# Mutating a minibinder against a bacterial ACT domain-containing protein

The starting design was a 94-residue minibinder that laid a long loop and its second helix against a bacterial ACT domain-containing protein. All structures and binding effects described here came from a prediction model, and none was measured at the bench.

Target: MLIGAEGITIRVEVRIVEQLAVFIANKPGTLAEVCDALAAERVNIYGLTVSDTVDHAVVRLVVSDTRKALAIFETRGTLVLETEVLMFENDNRPGSLSRIAAALSKAKINIEYAYLASMPSARKGLLIVRVADPKKALKVLQSAKLFENE

Starting design: DEKEKEAKEFIEEFSKLTGITISPAAFNFPKMSEEELDKLMKSVAEYFKKEGKGIGKISEDGEFPKDFSEEQKEKYLKNLKKFLKYLKKYLKNQ

Predicted starting complex, target first:
């Protein structure tokens, strides 16, 4: 783990990616329809989380091919909102998430929400983090040399 | 149409303000009843309150970020209401 200022090291890559927020009816089967539509076109889901409103579920997705996913949803007449999030690729070892959180705290970056995509045996894990201003956050993290990218 | 151009420009400005972009997928939206459309607009409004603005979002209990002035809060809510009105009208006419 590399954190330049404190001698703490994080082996992490961070970048800005697009998150798709898909609005679906809050009833059984609608999430499966979204996932099936993506799978039919060989779009992988890197991260997924679902939250409810009164009448809808909001499915937040980070996918392997954002342009193709948008085309799929356009054809199906699905309301989709796009926003930017940070995606951290980590070494999937005990403490990796804690170190990422510590680095964000040291950079004074507030986390709005986060969700994880990791497999128990995978060498890499993904953490998706929503922050208020992803571009500013990325610039701050890179300027502070909190991640290894030399 | 001058009104259509104005609405498009407002939606673009609102997207820049919030960091949230409406996908072209909305242009093929299926026909909805007034009730269904109102429910969708309420859900979109809730999303924007949590996700909007690049420096923060309205908290889960509806509180604005600490650094928002009363003028900024009022301007944001006015723009959100106007945005939802334009979006609802657009989706109704599909």

The binder's loop ran along the target's V80–T83 strand, with binder T21 and S23 pairing backbone to backbone with target E82 and V80. On helix 2, binder L40, S43, V44 and Y47 gathered around target F23, while binder E51 formed salt bridges with target R60 and R130. Each mutant was made from the template, meaning the best design up to that point.

1. K39→Q changed a helix 2 lysine that rested against target D55. In the model, this left the binder no more or less sticky toward the target. The glutamine kept the contact and added a hydrogen bond to D55, but binder K57 lost its salt bridge to target E112 and binder A25 left target F73. Gains and losses may have cancelled, and the template stayed.

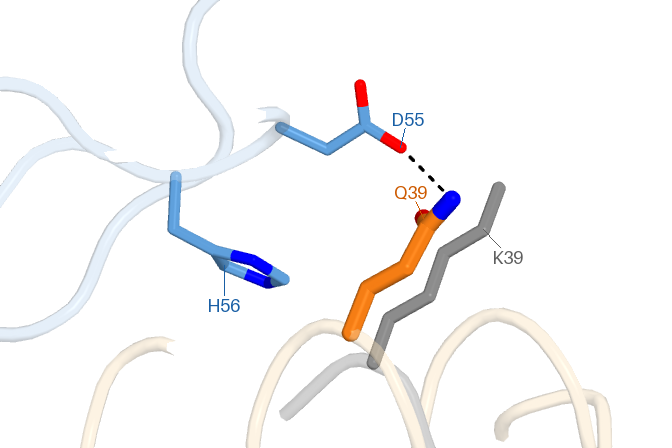
K39→Q beside target D55 and H56, with the old side chain gray, the new one orange and target residues blue. Each close-up shows one of several predicted models, with close polar atoms joined by dashes; the description keeps to bonds found in a majority of the models.

2. N28→E replaced a loop asparagine that lay against target E74 and hydrogen-bonded to its backbone. Predicted binding came out far weaker than for the template, and the binder could not be placed reliably. Glutamate lacks the amide that donates such a bond, and its charge may also have repelled E74.

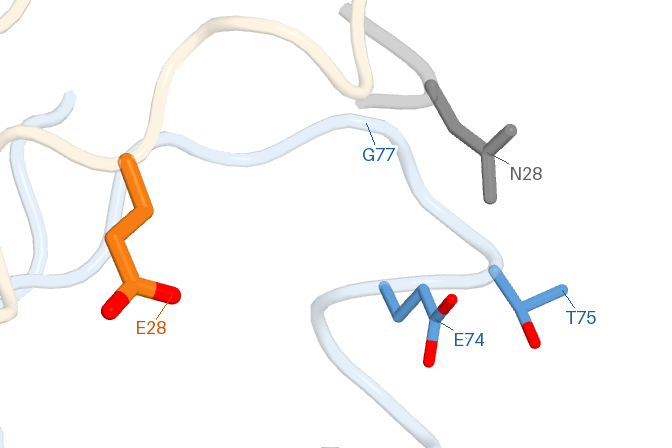
N28→E laid onto the template's pose, with target E74, T75 and G77.

3. N28→D put a shorter acid at the same contact with target E74. With it installed, the design was expected to be a far inferior binder, and no dependable pose emerged. Aspartate is nearly the shape of asparagine, so the problem was probably chemistry more than length.

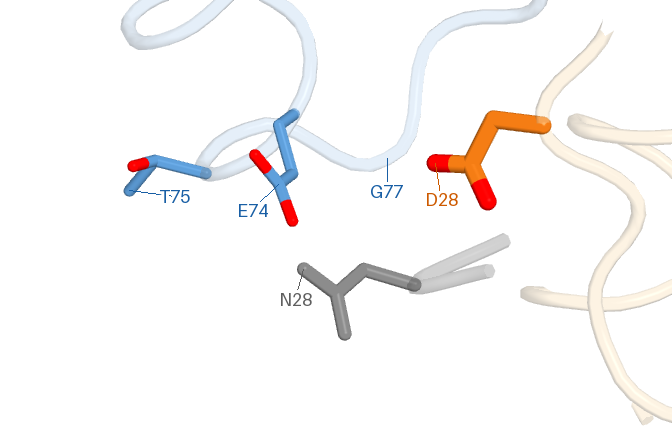
N28→D laid onto the template's pose, with target E74, T75 and G77.

4. A26→S added a hydroxyl to a loop alanine that only grazed target T78 and L79. Computed binding was better than the template's. The serine settled against L79 and hydrogen-bonded to the backbone of target V80. Nearby, binder S23 gained a hydrogen bond to target E82, and binder A25 reached target L70. The hydroxyl probably fastened the loop more closely to the strand, and this mutant became the template.

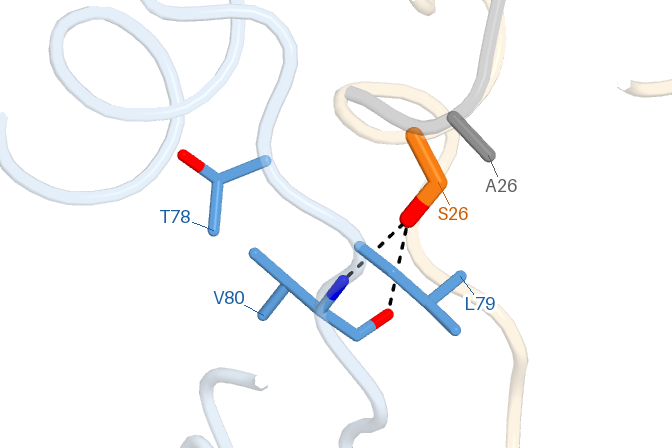
A26→S with target T78, L79 and V80.

5. F27→K replaced a loop phenylalanine that had no lasting contact with the target. The modelled complex appeared more stable than the template's. The lysine lay along target E74 and formed a salt bridge with it, which plausibly outweighed binder F29 slipping off target G77. The mutation was carried forward.

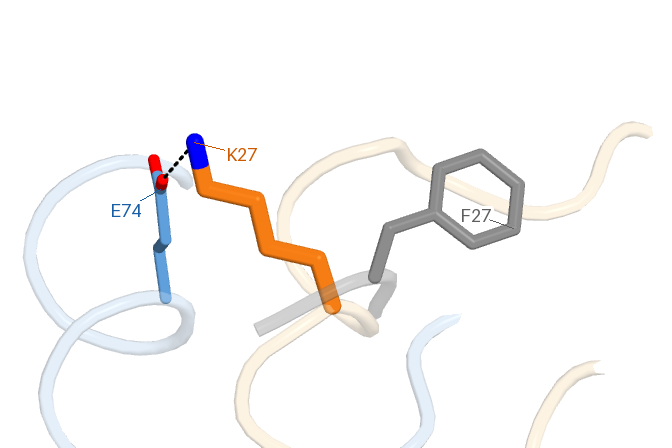
F27→K with target E74.

6. S23→H enlarged the serine that paired with the backbone of target V80 and hydrogen-bonded to target E82. The prediction made the binder about as sticky as before. Histidine preserved both bonds and touched target L70, while the neighbors rearranged: binder A25 traded target L70 and E74 for G77, binder N28 met target T75, and binder S26 came off target L79. This looked like an even exchange, and the serine stayed.

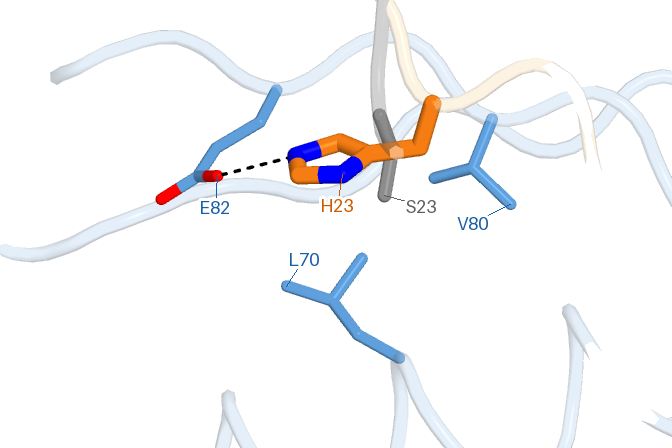
S23→H with target L70, V80 and E82.

7. M32→I altered a loop residue with no persistent hold on the target. Binding came out stronger than for the template in the prediction, and the mutation was kept. The isoleucine made no regular contact either, so the interface did not explain the gain. A branched side chain may have steadied the loop.

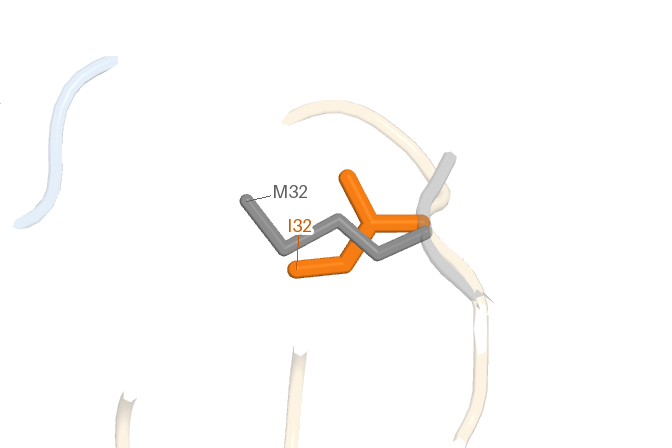
M32→I, with no target residue near enough to draw.

8. I20→M changed a loop residue that leaned on target L81. The mutant was predicted to be a much poorer binder, with no trustworthy placement on the target. Both side chains are hydrophobic, so the compact shape of isoleucine probably mattered next to the paired backbone.

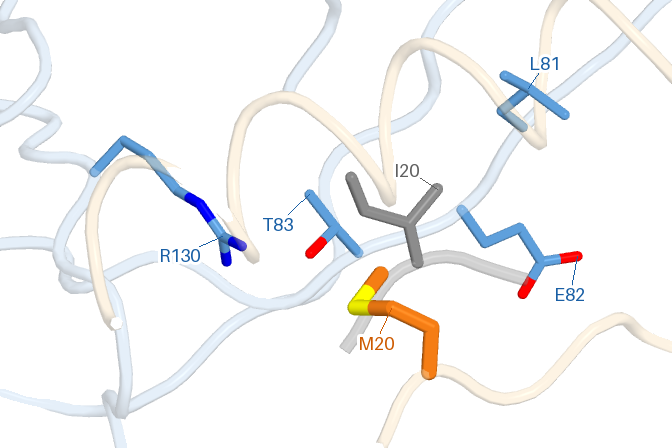
I20→M laid onto the template's pose, with target L81, E82, T83 and R130.

9. A25→G removed the methyl group of an alanine nestled against target L70 and E74. Computed binding was far worse than the template's, and the pose was uncertain. Glycine likely cost both the packing against the target's helix and some of the loop's stiffness.

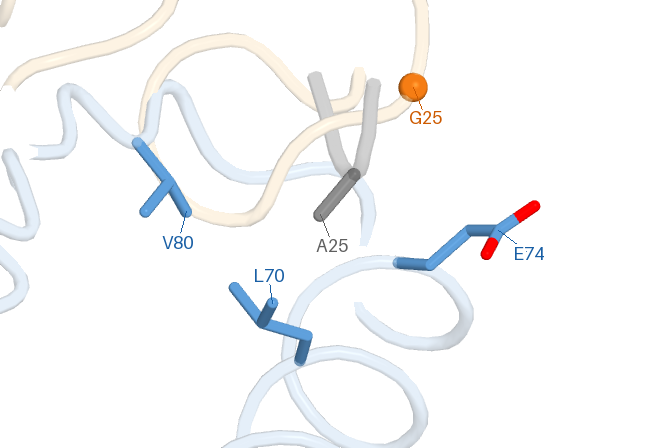
A25→G laid onto the template's pose, with target L70, E74 and V80.

10. E63→R reversed the charge of a loop residue that did not consistently touch the target. The modelled complex appeared far less stable than the template's. The arginine found no partner on the target, while binder G19 lost its backbone hydrogen bond to target T83 and binder I22 left target L81. The effect was presumably indirect, perhaps through the binder's own fold.

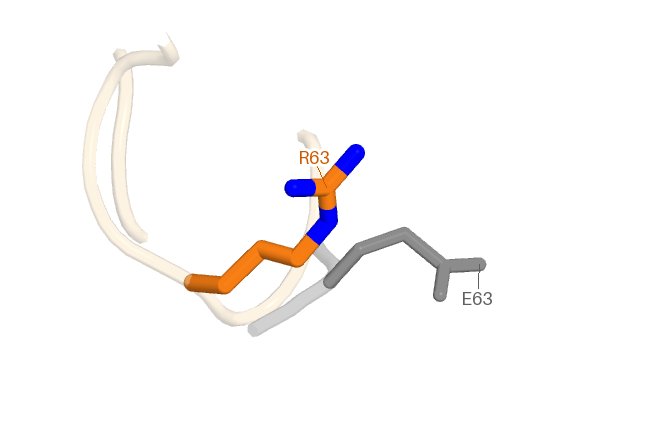
E63→R with the template laid onto the mutant's pose and no target residue in range.

11. G54→H gave a side chain to a loop glycine that had no regular target contact. In the model, it rendered the binder far less sticky. The histidine merely brushed target R130, and although binder F48 gained target L81, binder L91 lost target L79. The loop may have needed glycine's small size or backbone freedom to position the rest of the binder.

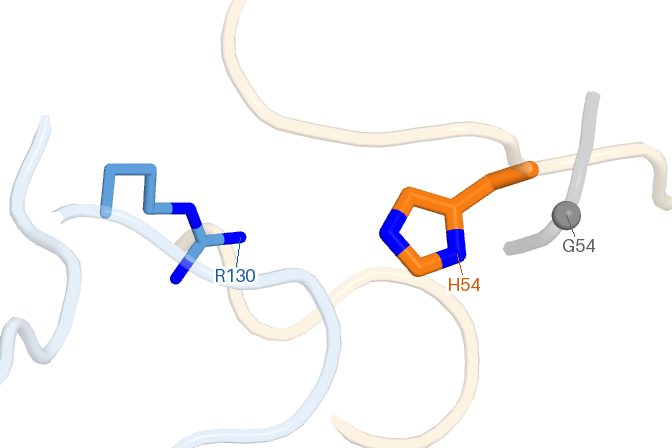
G54→H near target R130, with the template laid onto the mutant's pose.

12. I58→L swapped isomers at another loop position without a lasting target contact. Predicted binding came out far weaker than for the template, and no convincing pose was found. Contacts offered no explanation, though moving the branch point could have upset packing within the binder.

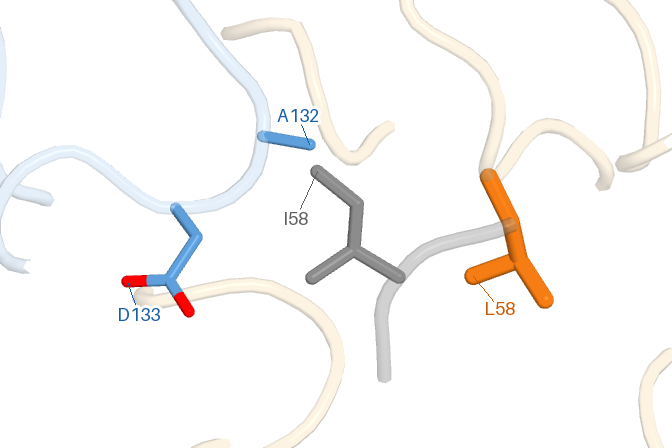
I58→L laid onto the template's pose, with target A132 and D133.

13. F29→S removed a ring that lay on target T78 and L79. The design was expected to prove an inferior binder. The serine held no steady contact, and the pose shifted. Binder G19, I20 and T21 let go of target T83, L81 and E82, while binder K53, K75 and F83 picked up target T83, D133 and L81. The ring had probably helped keep the loop in register.

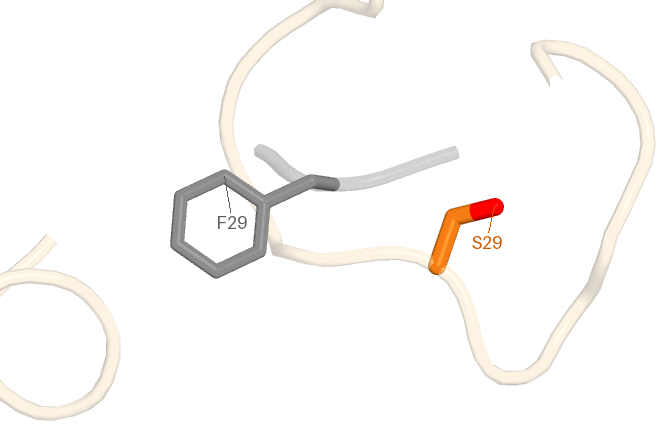
F29→S with the template laid onto the mutant's pose and no target residue in range.

14. I20→M + S23→H combined two earlier mutations, at the isoleucine on target L81 and the serine bonded to target V80 and E82. Computed binding was far worse than the template's. The methionine sat on target T83 instead of L81. The histidine kept both hydrogen bonds and touched target L70, but binder K27 lost its packing and salt bridge with target E74. Judging from the single mutants, methionine was the likelier cause.

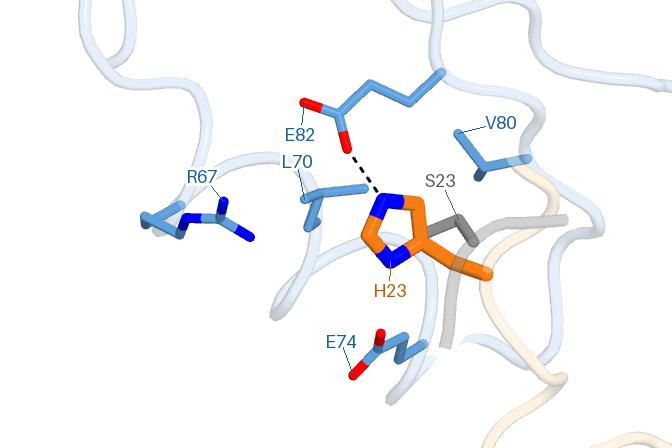
S23→H in the double mutant, with target R67, L70, E74, V80 and E82.

15. S59→A + Y86→F removed two hydroxyls, one in a loop and one on helix 3, from residues with no sustained target contact. The modelled complex appeared more stable than the template's, and both mutations were kept. Neither new residue engaged the target, and binder F29 lost target T78, so contacts did not account for the gain. Better internal packing was possible, but neither mutation could be credited alone.

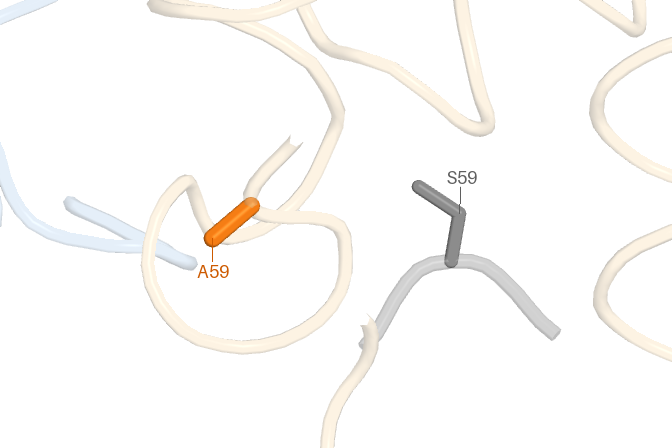
S59→A in the double mutant, with the template laid onto the new pose and no target residue in range.

16. N28→L put a hydrophobic residue of similar size in place of the asparagine bonded to the backbone of target E74. The prediction made the binder far less sticky and gave it no reliable pose. Since a neutral replacement also fared badly, the missing amide seemed a better common explanation than charge alone.

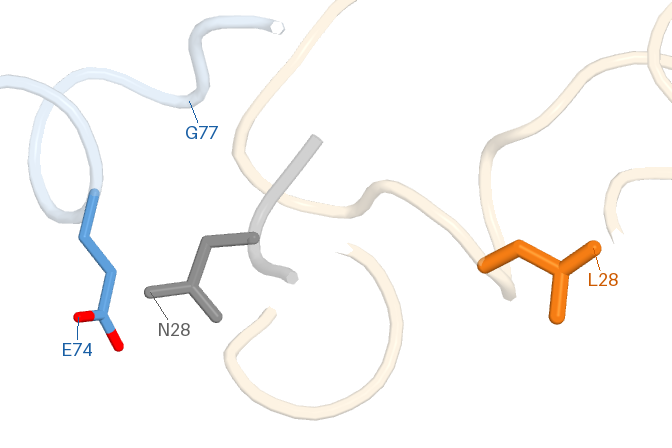
N28→L laid onto the template's pose, with target E74 and G77.

The best design was mutant 15, carrying A26→S + F27→K + M32→I + S59→A + Y86→F. Its interface was modelled with confidence, and its predicted binding was far better than that of the starting design.

Final design: DEKEKEAKEFIEEFSKLTGITISPASKNFPKISEEELDKLMKSVAEYFKKEGKGIGKIAEDGEFPKDFSEEQKEKYLKNLKKFLKFLKKYLKNQ

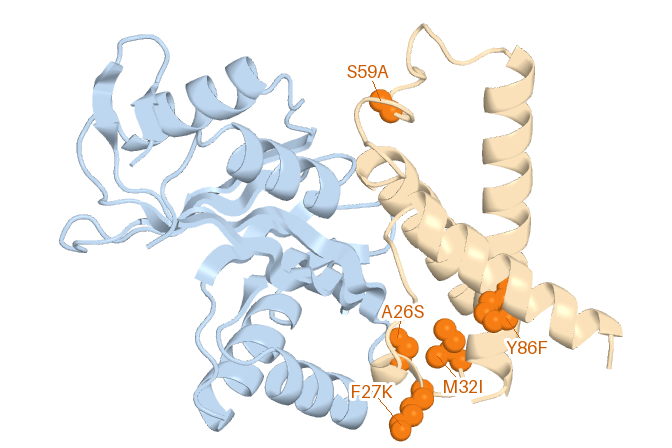
The final complex, with the target pale blue, the binder pale orange and the side chains that differ from the start as orange spheres.

The predictions favored a binder loop that paired with the target's V80–T83 strand while holding the helix at target E74. On the binder, that meant isoleucine at 20 against target L81, alanine at 25 against L70 and E74, a hydroxyl at 26 for the V80 backbone, a positive charge at 27 for E74, an amide at 28 for the E74 backbone, and a ring at 29 over L79. Position 23 accepted serine or histidine. Helix 2 supplied the other main surface, with binder L40, V44 and Y47 around target F23 and binder E51 bridging target R60 and R130, although these were never varied.

Away from the interface, the predictions favored binder I32 and the pairing of A59 with F86. They argued against acids or leucine at 28, methionine at 20, glycine at 25 and serine at 29. They also argued against treating binder G54, I58 and E63 as free to change merely because they made no steady contact with the target.